Reading a minibinder interface on an EVE domain protein

A tyrosine near the start of the target's chain meets the binder twice, its side chain lying against a helix and its backbone pairing with another segment. The target is an EVE domain-containing protein from Nitrosopumilales, and the binder is a 63-residue minibinder.

Target sequence: MVNYWLAKQEPSGPRGYPFEQLKKDKTTVWDGVHNNLALKHMKEMKPGDLVLFYHTGTERQAVGIMQVTSKPYSNPKEDVERFIVVDVKYKKPLKRPVTLDEMKKIKNSKIGN

Starting binder: SEEEEILRAFQRALREGLRYYKRRYGEEPSDEVLAPLMEEMMEGRDEAFSAEEFAEELKRRID

Co-folded model of the target and the binder:
């Protein structure tokens, strides 16, 4: 019943928030989403869901896993109720970062699962 | 493991999009075709996809 998500996050720059910062913070509010389709998707998030933390920009790779710890709620920092957020916590790094190209090329095990 | 399961979920979503492309265009996309679609889809921040939504978004961009 756990759903799997992939979250895009700039690791650097004025709005940057790398996975290493989440490791230091332990928890954060994942906010800043203003795109209507993305907001619609976020309404389906629930506590316990797992999220691939994907670094955008020049890195372009998934680096770790965070976990949703709240239901979606309206961002108290904004005056627009439809701008929702979720709370998340650091969970663990991936054994190694995985690019989208590597995800495309990952082959099924010859022995199975 | 949880890591393997979440990575496989997104691998399946990617492969679903590639099958859609092949069904529509008769062949799998080359790296030259696929790379800009993926870069466009993954640019920016402030967005999350479930595995199913990831596949649907990729199909949408193929069209």
């Amino acid at each position: 019943m756990v759903n799997y998500w992939l979250a895009k996050q700039e690791p650097s720059g004025p709005r940057g928030y790398p996975f290493e910062q989440l490791k230091k913070d332990k928890t954060t509010v994942w906010d800043g989403v203003h795109n209507n389709l993305a907001l619609k998707h976020m309404k389906e998030m629930k506590p316990g869901d797992l999220v691939l933390f994907y670094h955008t920009g020049t890195e372009r790779q998934a680096v770790g896993i965070m976990q949703v710890t709240s239901k979606p709620y309206s961002n108290p920092k904004e005056d627009v109720e439809r701008f929702i957020v979720v709370d998340v916590k650091y969970k663990k790094p991936l054994k190694r970062p995985v690019t989208l190209d590597e995800m495309k090329k990952i082959k099924n095990s010859k022995i199975g699962n | 493991s949880e890591e393997e399961e979440i990575l496989r979920a997104f691998q399946r979503a990617l492969r679903e999009g590639l099958r859609y492309y092949k069904r529509r265009y008769g062949e799998e996309p080359s790296d030259e075709v696929l790379a800009p679609l993926m870069e466009e889809m993954m640019e920016g921040r402030d967005e999350a996809f479930s595995a199913e939504e990831f596949a649907e978004e990729l199909k949408r961009r193929i069209d």

Every structure and change in binding here is computed, not measured. Mutations are always in the binder, and each mutant is built on and compared with the running best, initially the starting design.

Does I6→E with G44→R improve binding to the target?

Prediction: No, it makes binding far worse. In the first helix, I6 nestles among target Y4, L50, V51 and L52, while loop residue G44 only grazes the target. The mutant has no reliable pose. Burying a charge in that hydrophobic patch is a plausible cause, though R44 may contribute.

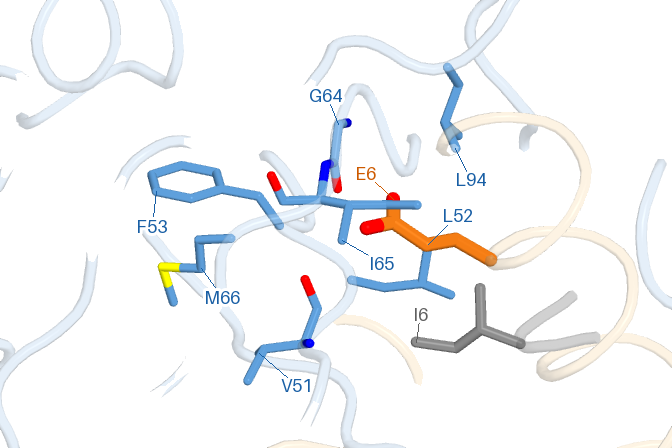
I6→E overlaid on the earlier pose near target V51, L52 and I65, with the old side chain gray, the new orange and target residues blue. Each close-up shows one of several predicted models, with close polar atoms joined by dashes; the text goes by what most predictions agree on, which may be fewer bonds.

Would A48→G with F49→R hurt how this binder sticks?

Prediction: Yes, badly. On the binder's strand, A48 rests against target A7 and W30, which glycine cannot fill in for. R49 keeps the backbone hydrogen bond to target L6 but brings positive charge near target K8. Flanking backbone bonds to target Y4 and K8 disappear, suggesting looser strand pairing.

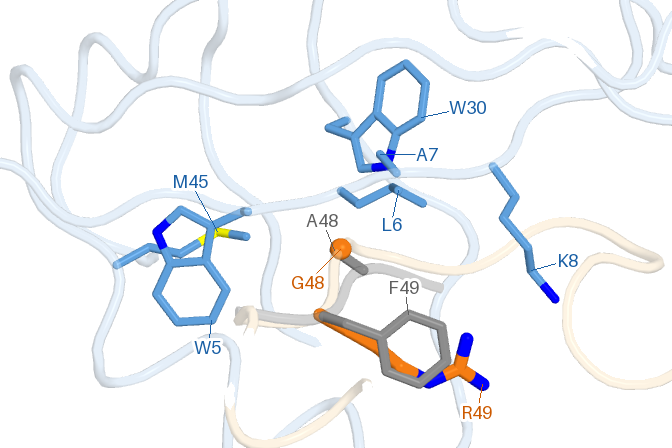
A48→G and F49→R beside target L6, A7, K8 and W30.

Is I6→Y with R45→H likely to make the binder stickier?

Prediction: No, likely far less sticky. Y6 gains hydrogen bonds to the target backbone but leaves target L50, and binder L7 loses target L52. In the loop, H45 removes a repulsion with target R15. The tyrosine may be too bulky for isoleucine's place.

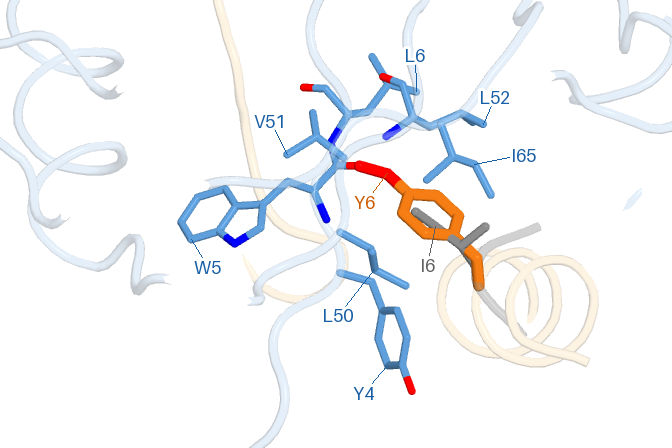
I6→Y among target Y4, W5, V51 and L52.

Which direction does affinity move with E2→Q and R8→E?

Prediction: Downward. Both sit in the first helix. Q2 still touches target L50 but gives up E2's salt bridge to target K91, the likeliest cost. R8 has only faint contacts, and E8 has no lasting ones.

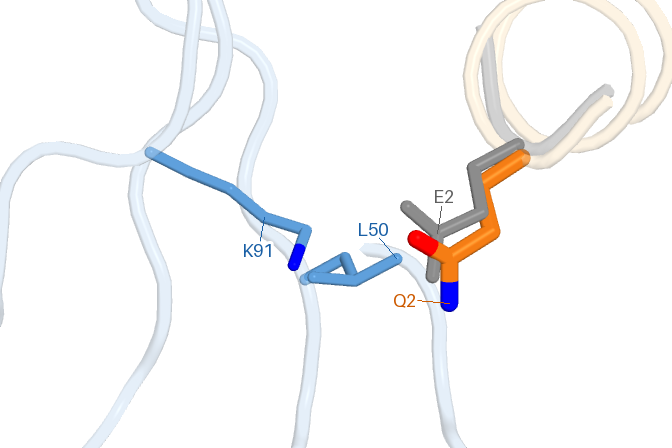
E2→Q beside target L50 and K91.

How do F10→Y and A48→Y affect recognition of the target?

Prediction: Recognition suffers greatly. F10 sits against target Y4, W5, L6 and L52, whereas Y10 retains only L6. Y48 reaches more target residues than alanine, but binder E47 loses its backbone pairing with target K8. The added hydroxyl and bulk may disturb a close fit.

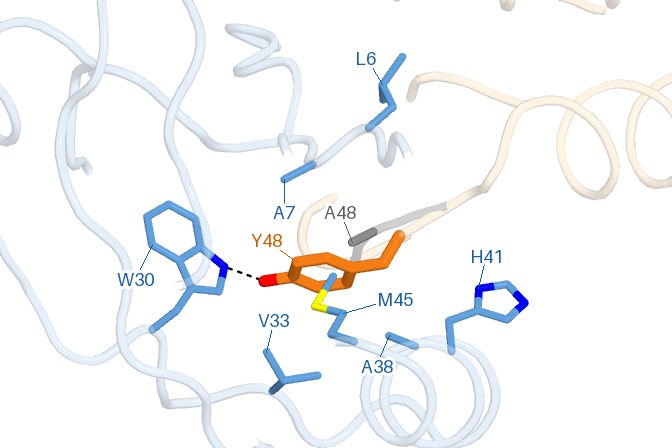
A48→Y among target A7, W30, V33 and H41.

Does E3→Y with I6→R improve binding?

Prediction: No, it makes binding far worse, and no dependable pose emerges. E3 normally lies along target L94 and K95, bonding to the latter's backbone. Position 6 again puts a charge in a hydrophobic patch, which may explain the result, although Y3 is not tested separately.

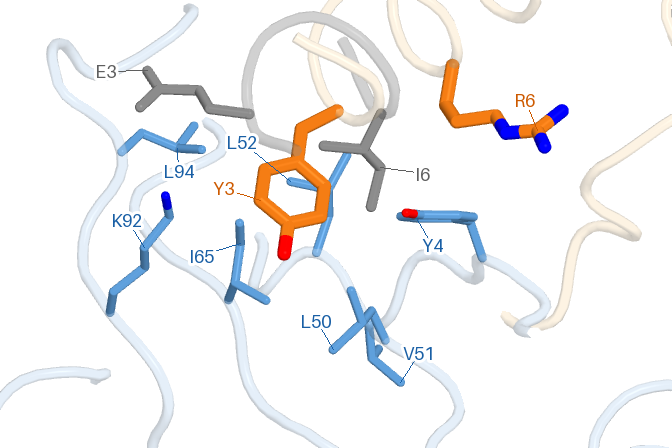
E3→Y and I6→R near target L50, L52, K92 and L94.

Would Q11→R with A48→G hurt binding?

Prediction: Yes, it should hurt. In the first helix, R11 still touches target I106 but loses glutamine's hydrogen bond to its backbone. G48 again abandons target W30. Either loss could matter, and new salt bridges elsewhere do not compensate.

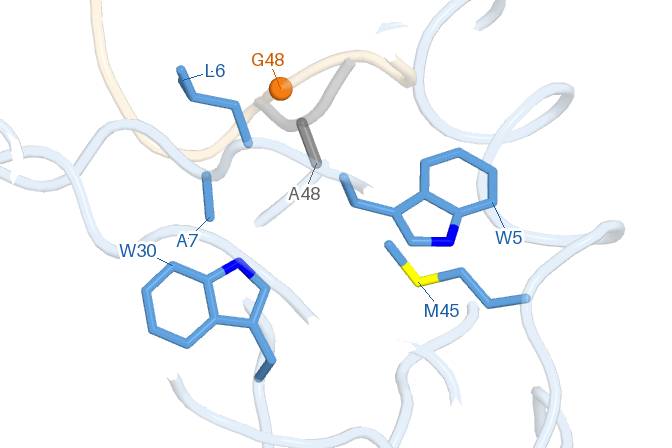
A48→G near target L6, A7 and W30.

Is E5→N with M42→E likely to make the binder stickier?

Prediction: No, likely less sticky. N5 stays against target Y4 without E5's hydrogen bond. In the second helix, M42 lies against target L6, Y54 and L100, all of which E42 leaves. That largely nonpolar surface probably suits methionine better than a charge.

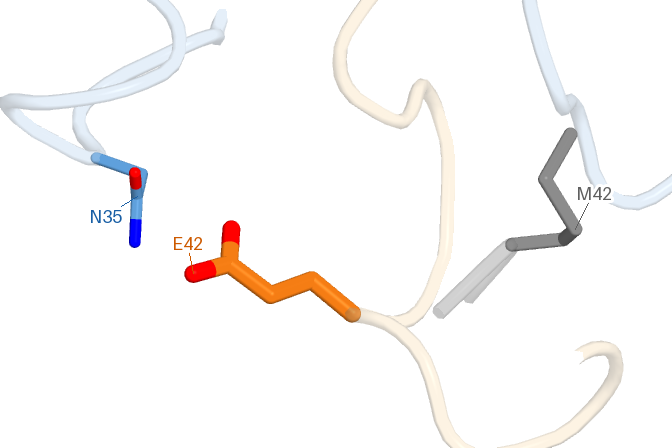
M42→E with target N35, the old binder overlaid on the new pose.

Which way does affinity move with L34→Q and A48→V?

Prediction: Upward, and this mutant becomes the running best. In the second helix, Q34 hydrogen-bonds to target K104, which leucine merely touches. V48 contacts target W5, A7 and M42. Valine suits strands and may fill this space without tyrosine's crowding, but the two mutations share the credit.

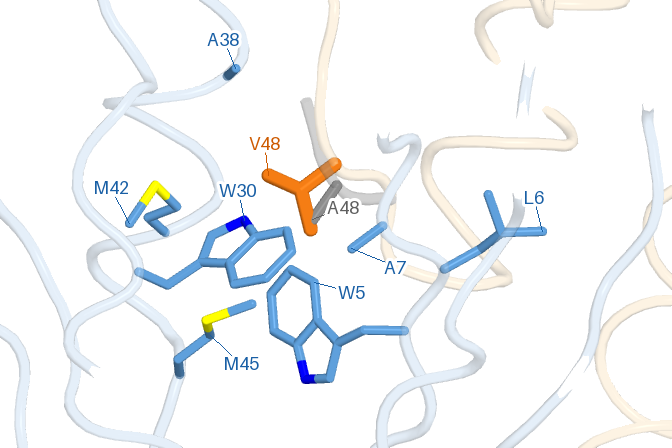
A48→V among target W5, A7, W30 and M42.

What do F10→D and E47→V do to recognition?

Prediction: Recognition suffers greatly, with no trustworthy pose left. Aspartate replaces a well-enclosed aromatic ring with a small charge, a likely heavy cost. Valine replaces the loop residue whose backbone pairs with target K8, and may add to the damage.

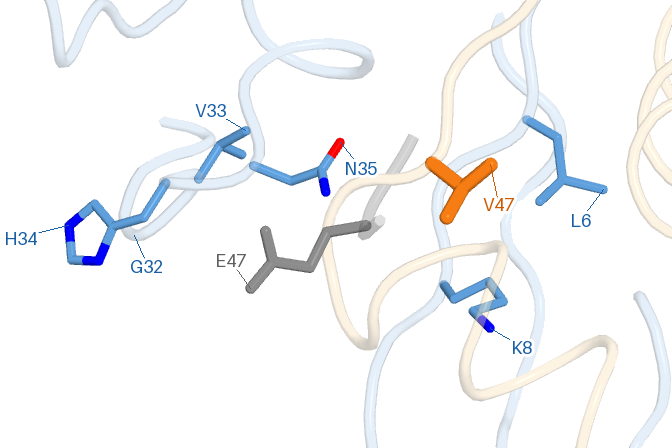
E47→V near target K8, V33 and N35.

Does M42→A with D46→S improve binding?

Prediction: No, it makes binding worse. A42 touches target Y54 and R60 but no longer reaches K8 or L100. In the loop, S46 loses aspartate's hydrogen bonds to target K8 and N35. Both shorter side chains plausibly leave the interface less well filled.

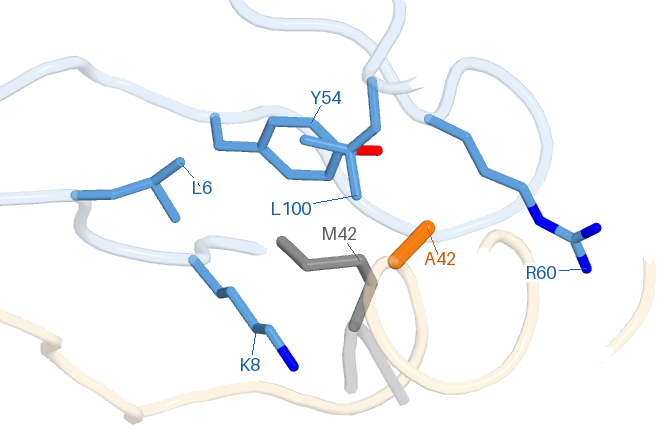
M42→A near target K8, Y54, R60 and L100.

Would E5→D with R15→N hurt binding?

Prediction: No, likely no real effect. D5 loses the hydrogen bond to target Y4, and N15, further along the first helix, loses one to the backbone of target K104. Neither bond appears essential.

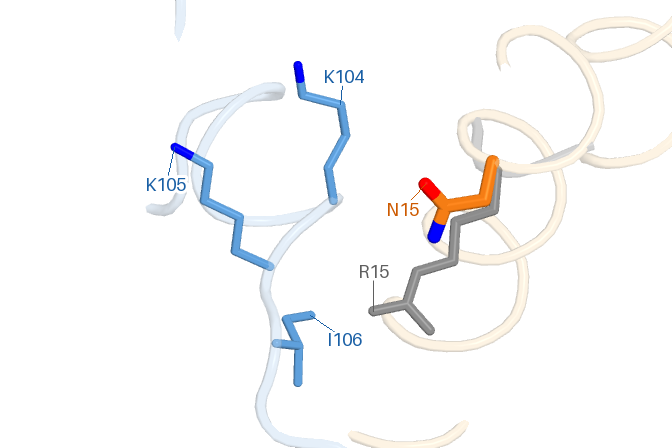
R15→N beside target K104, K105 and I106.

Is Q11→E likely to make the binder stickier?

Prediction: Yes, likely stickier, so E11 joins the running best. Q11 hydrogen-bonds to the backbone of target K104 and I106, yet E11 holds no persistent contact, so local contacts do not explain the gain. Negative charge may suit this lysine-rich stretch, and binder E3 also gains a salt bridge to target K92.

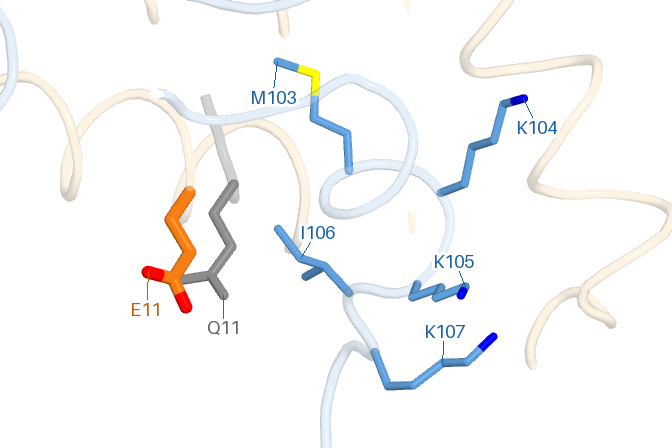
Q11→E near target M103, K104, I106 and K107.

Where does affinity go with E47→V and E53→V?

Prediction: Sharply downward. V47 still touches target K8 but loses both the salt bridge and the backbone pairing. In the third helix, V53 remains against target H41 without its hydrogen bond. Both sites probably prefer polar side chains.

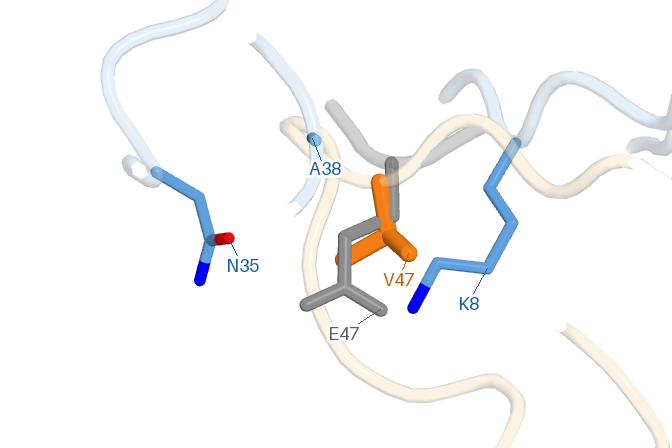
E47→V beside target K8, N35 and A38.

How do R15→L and R19→K affect recognition?

Prediction: Recognition looks essentially the same. L15 stays against target I106 while dropping a hydrogen bond to the backbone of target K107, and K19 keeps arginine's contact with target N108. This part of the first helix seems tolerant.

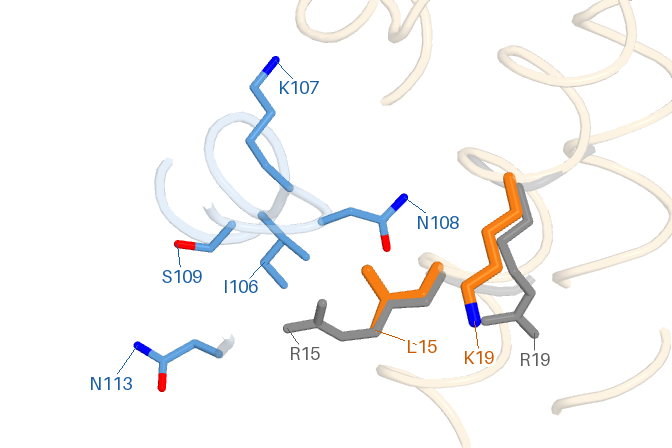
R15→L and R19→K near target I106, K107 and N108.

Does E5→P improve binding?

Prediction: No, it's roughly neutral. Proline gives up the hydrogen bond and nearly all contact with target Y4, so position 5 seems to contribute little. Proline is also easier to accommodate near a helix's start than in its middle.

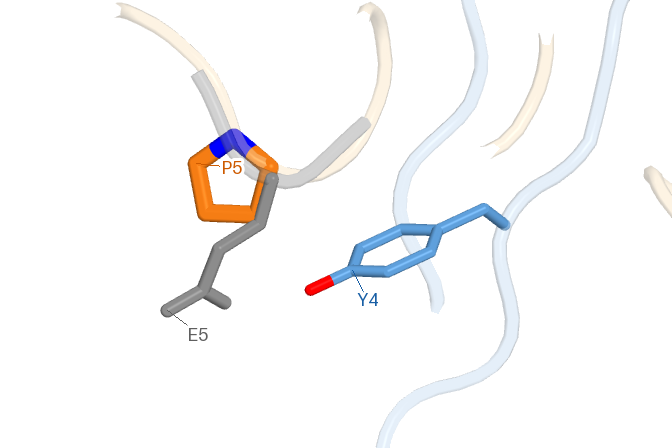
E5→P beside target Y4.

Would E28→M hurt binding?

Prediction: No, likely no real effect. This loop glutamate only brushes target N108, and methionine finds no stable partner, as might be expected at the interface's rim.

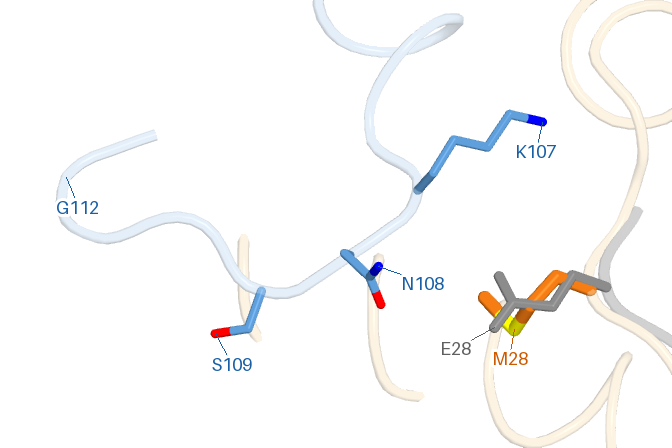
E28→M near target K107, N108 and S109.

Is E5→R with Q34→L likely to make the binder stickier?

Prediction: No, likely unchanged. R5 contacts and hydrogen-bonds to target Y4 as glutamate does. L34 gives up backbone hydrogen bonds to target M103, K104 and I106. This hints that V48 drives the earlier paired gain, though R5 could mask a loss.

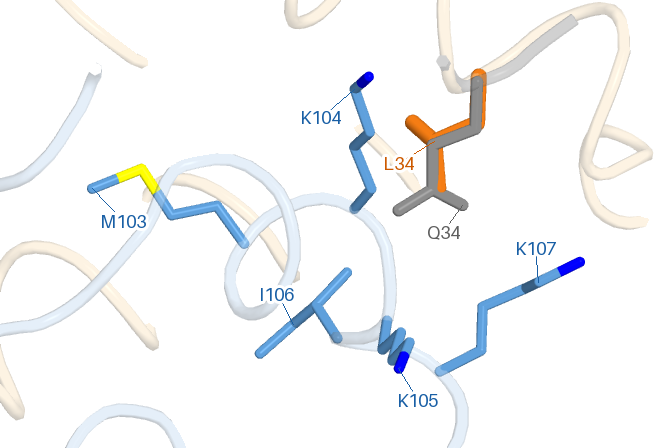
Q34→L near target M103, K104 and I106.

Which direction does affinity move with L14→I and E47→R?

Prediction: Upward, and both mutations enter the running best. In the first helix, I14 keeps target I106 but leaves M103. R47 loses the salt bridge to target K8 yet preserves the backbone pairing, lies against target W30, and hydrogen-bonds to target Q9 and the backbone of D31. Long polar reach may matter more here than charge, although I14's share is unknown.

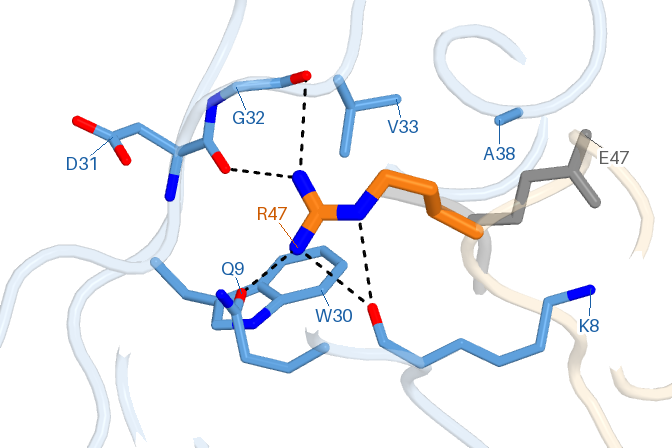
E47→R among target K8, Q9, W30 and D31.

That mutant is the best overall, carrying Q11→E, L14→I, L34→Q, E47→R and A48→V. Its modelled interface is confident, and it is predicted to bind far better than the starting design.

Final binder: SEEEEILRAFERAIREGLRYYKRRYGEEPSDEVQAPLMEEMMEGRDRVFSAEEFAEELKRRID

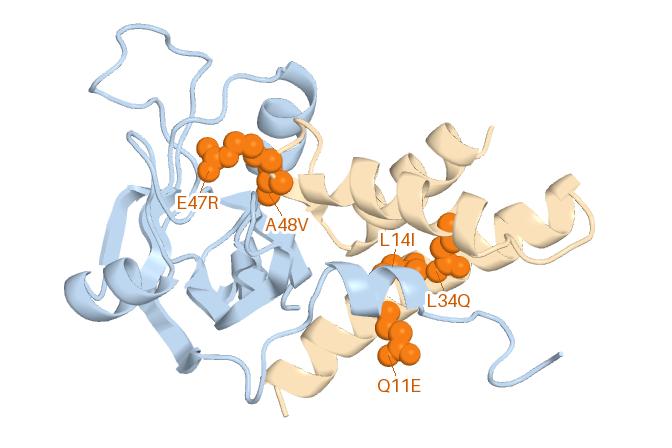
The final complex, with the target pale blue, the binder pale orange and side chains that differ from the start as orange spheres.

The predictions favor a hydrophobic core, with binder I6 and F10 against target Y4 through L6 and L50 through L52, and binder M42 reaching target Y54 and L100. Beside it, they favor intact backbone pairing from binder positions 47, 49 and 51 to target K8, L6 and Y4. Position 48 does best with a compact branched residue such as valine, and 47 with a long polar one such as arginine. Acidic residues are favored at 2 and 11, near target lysines, as is a hydrogen-bonding partner for target H41 at 53. Binder positions 5, 15, 19 and 28 look forgiving.

The predictions disfavor charge or tyrosine at 6 and 10, a short or acidic residue at 42, valine at 47, and glycine or tyrosine at 48. These cautions come from paired mutations, so the blame on any single position remains an inference.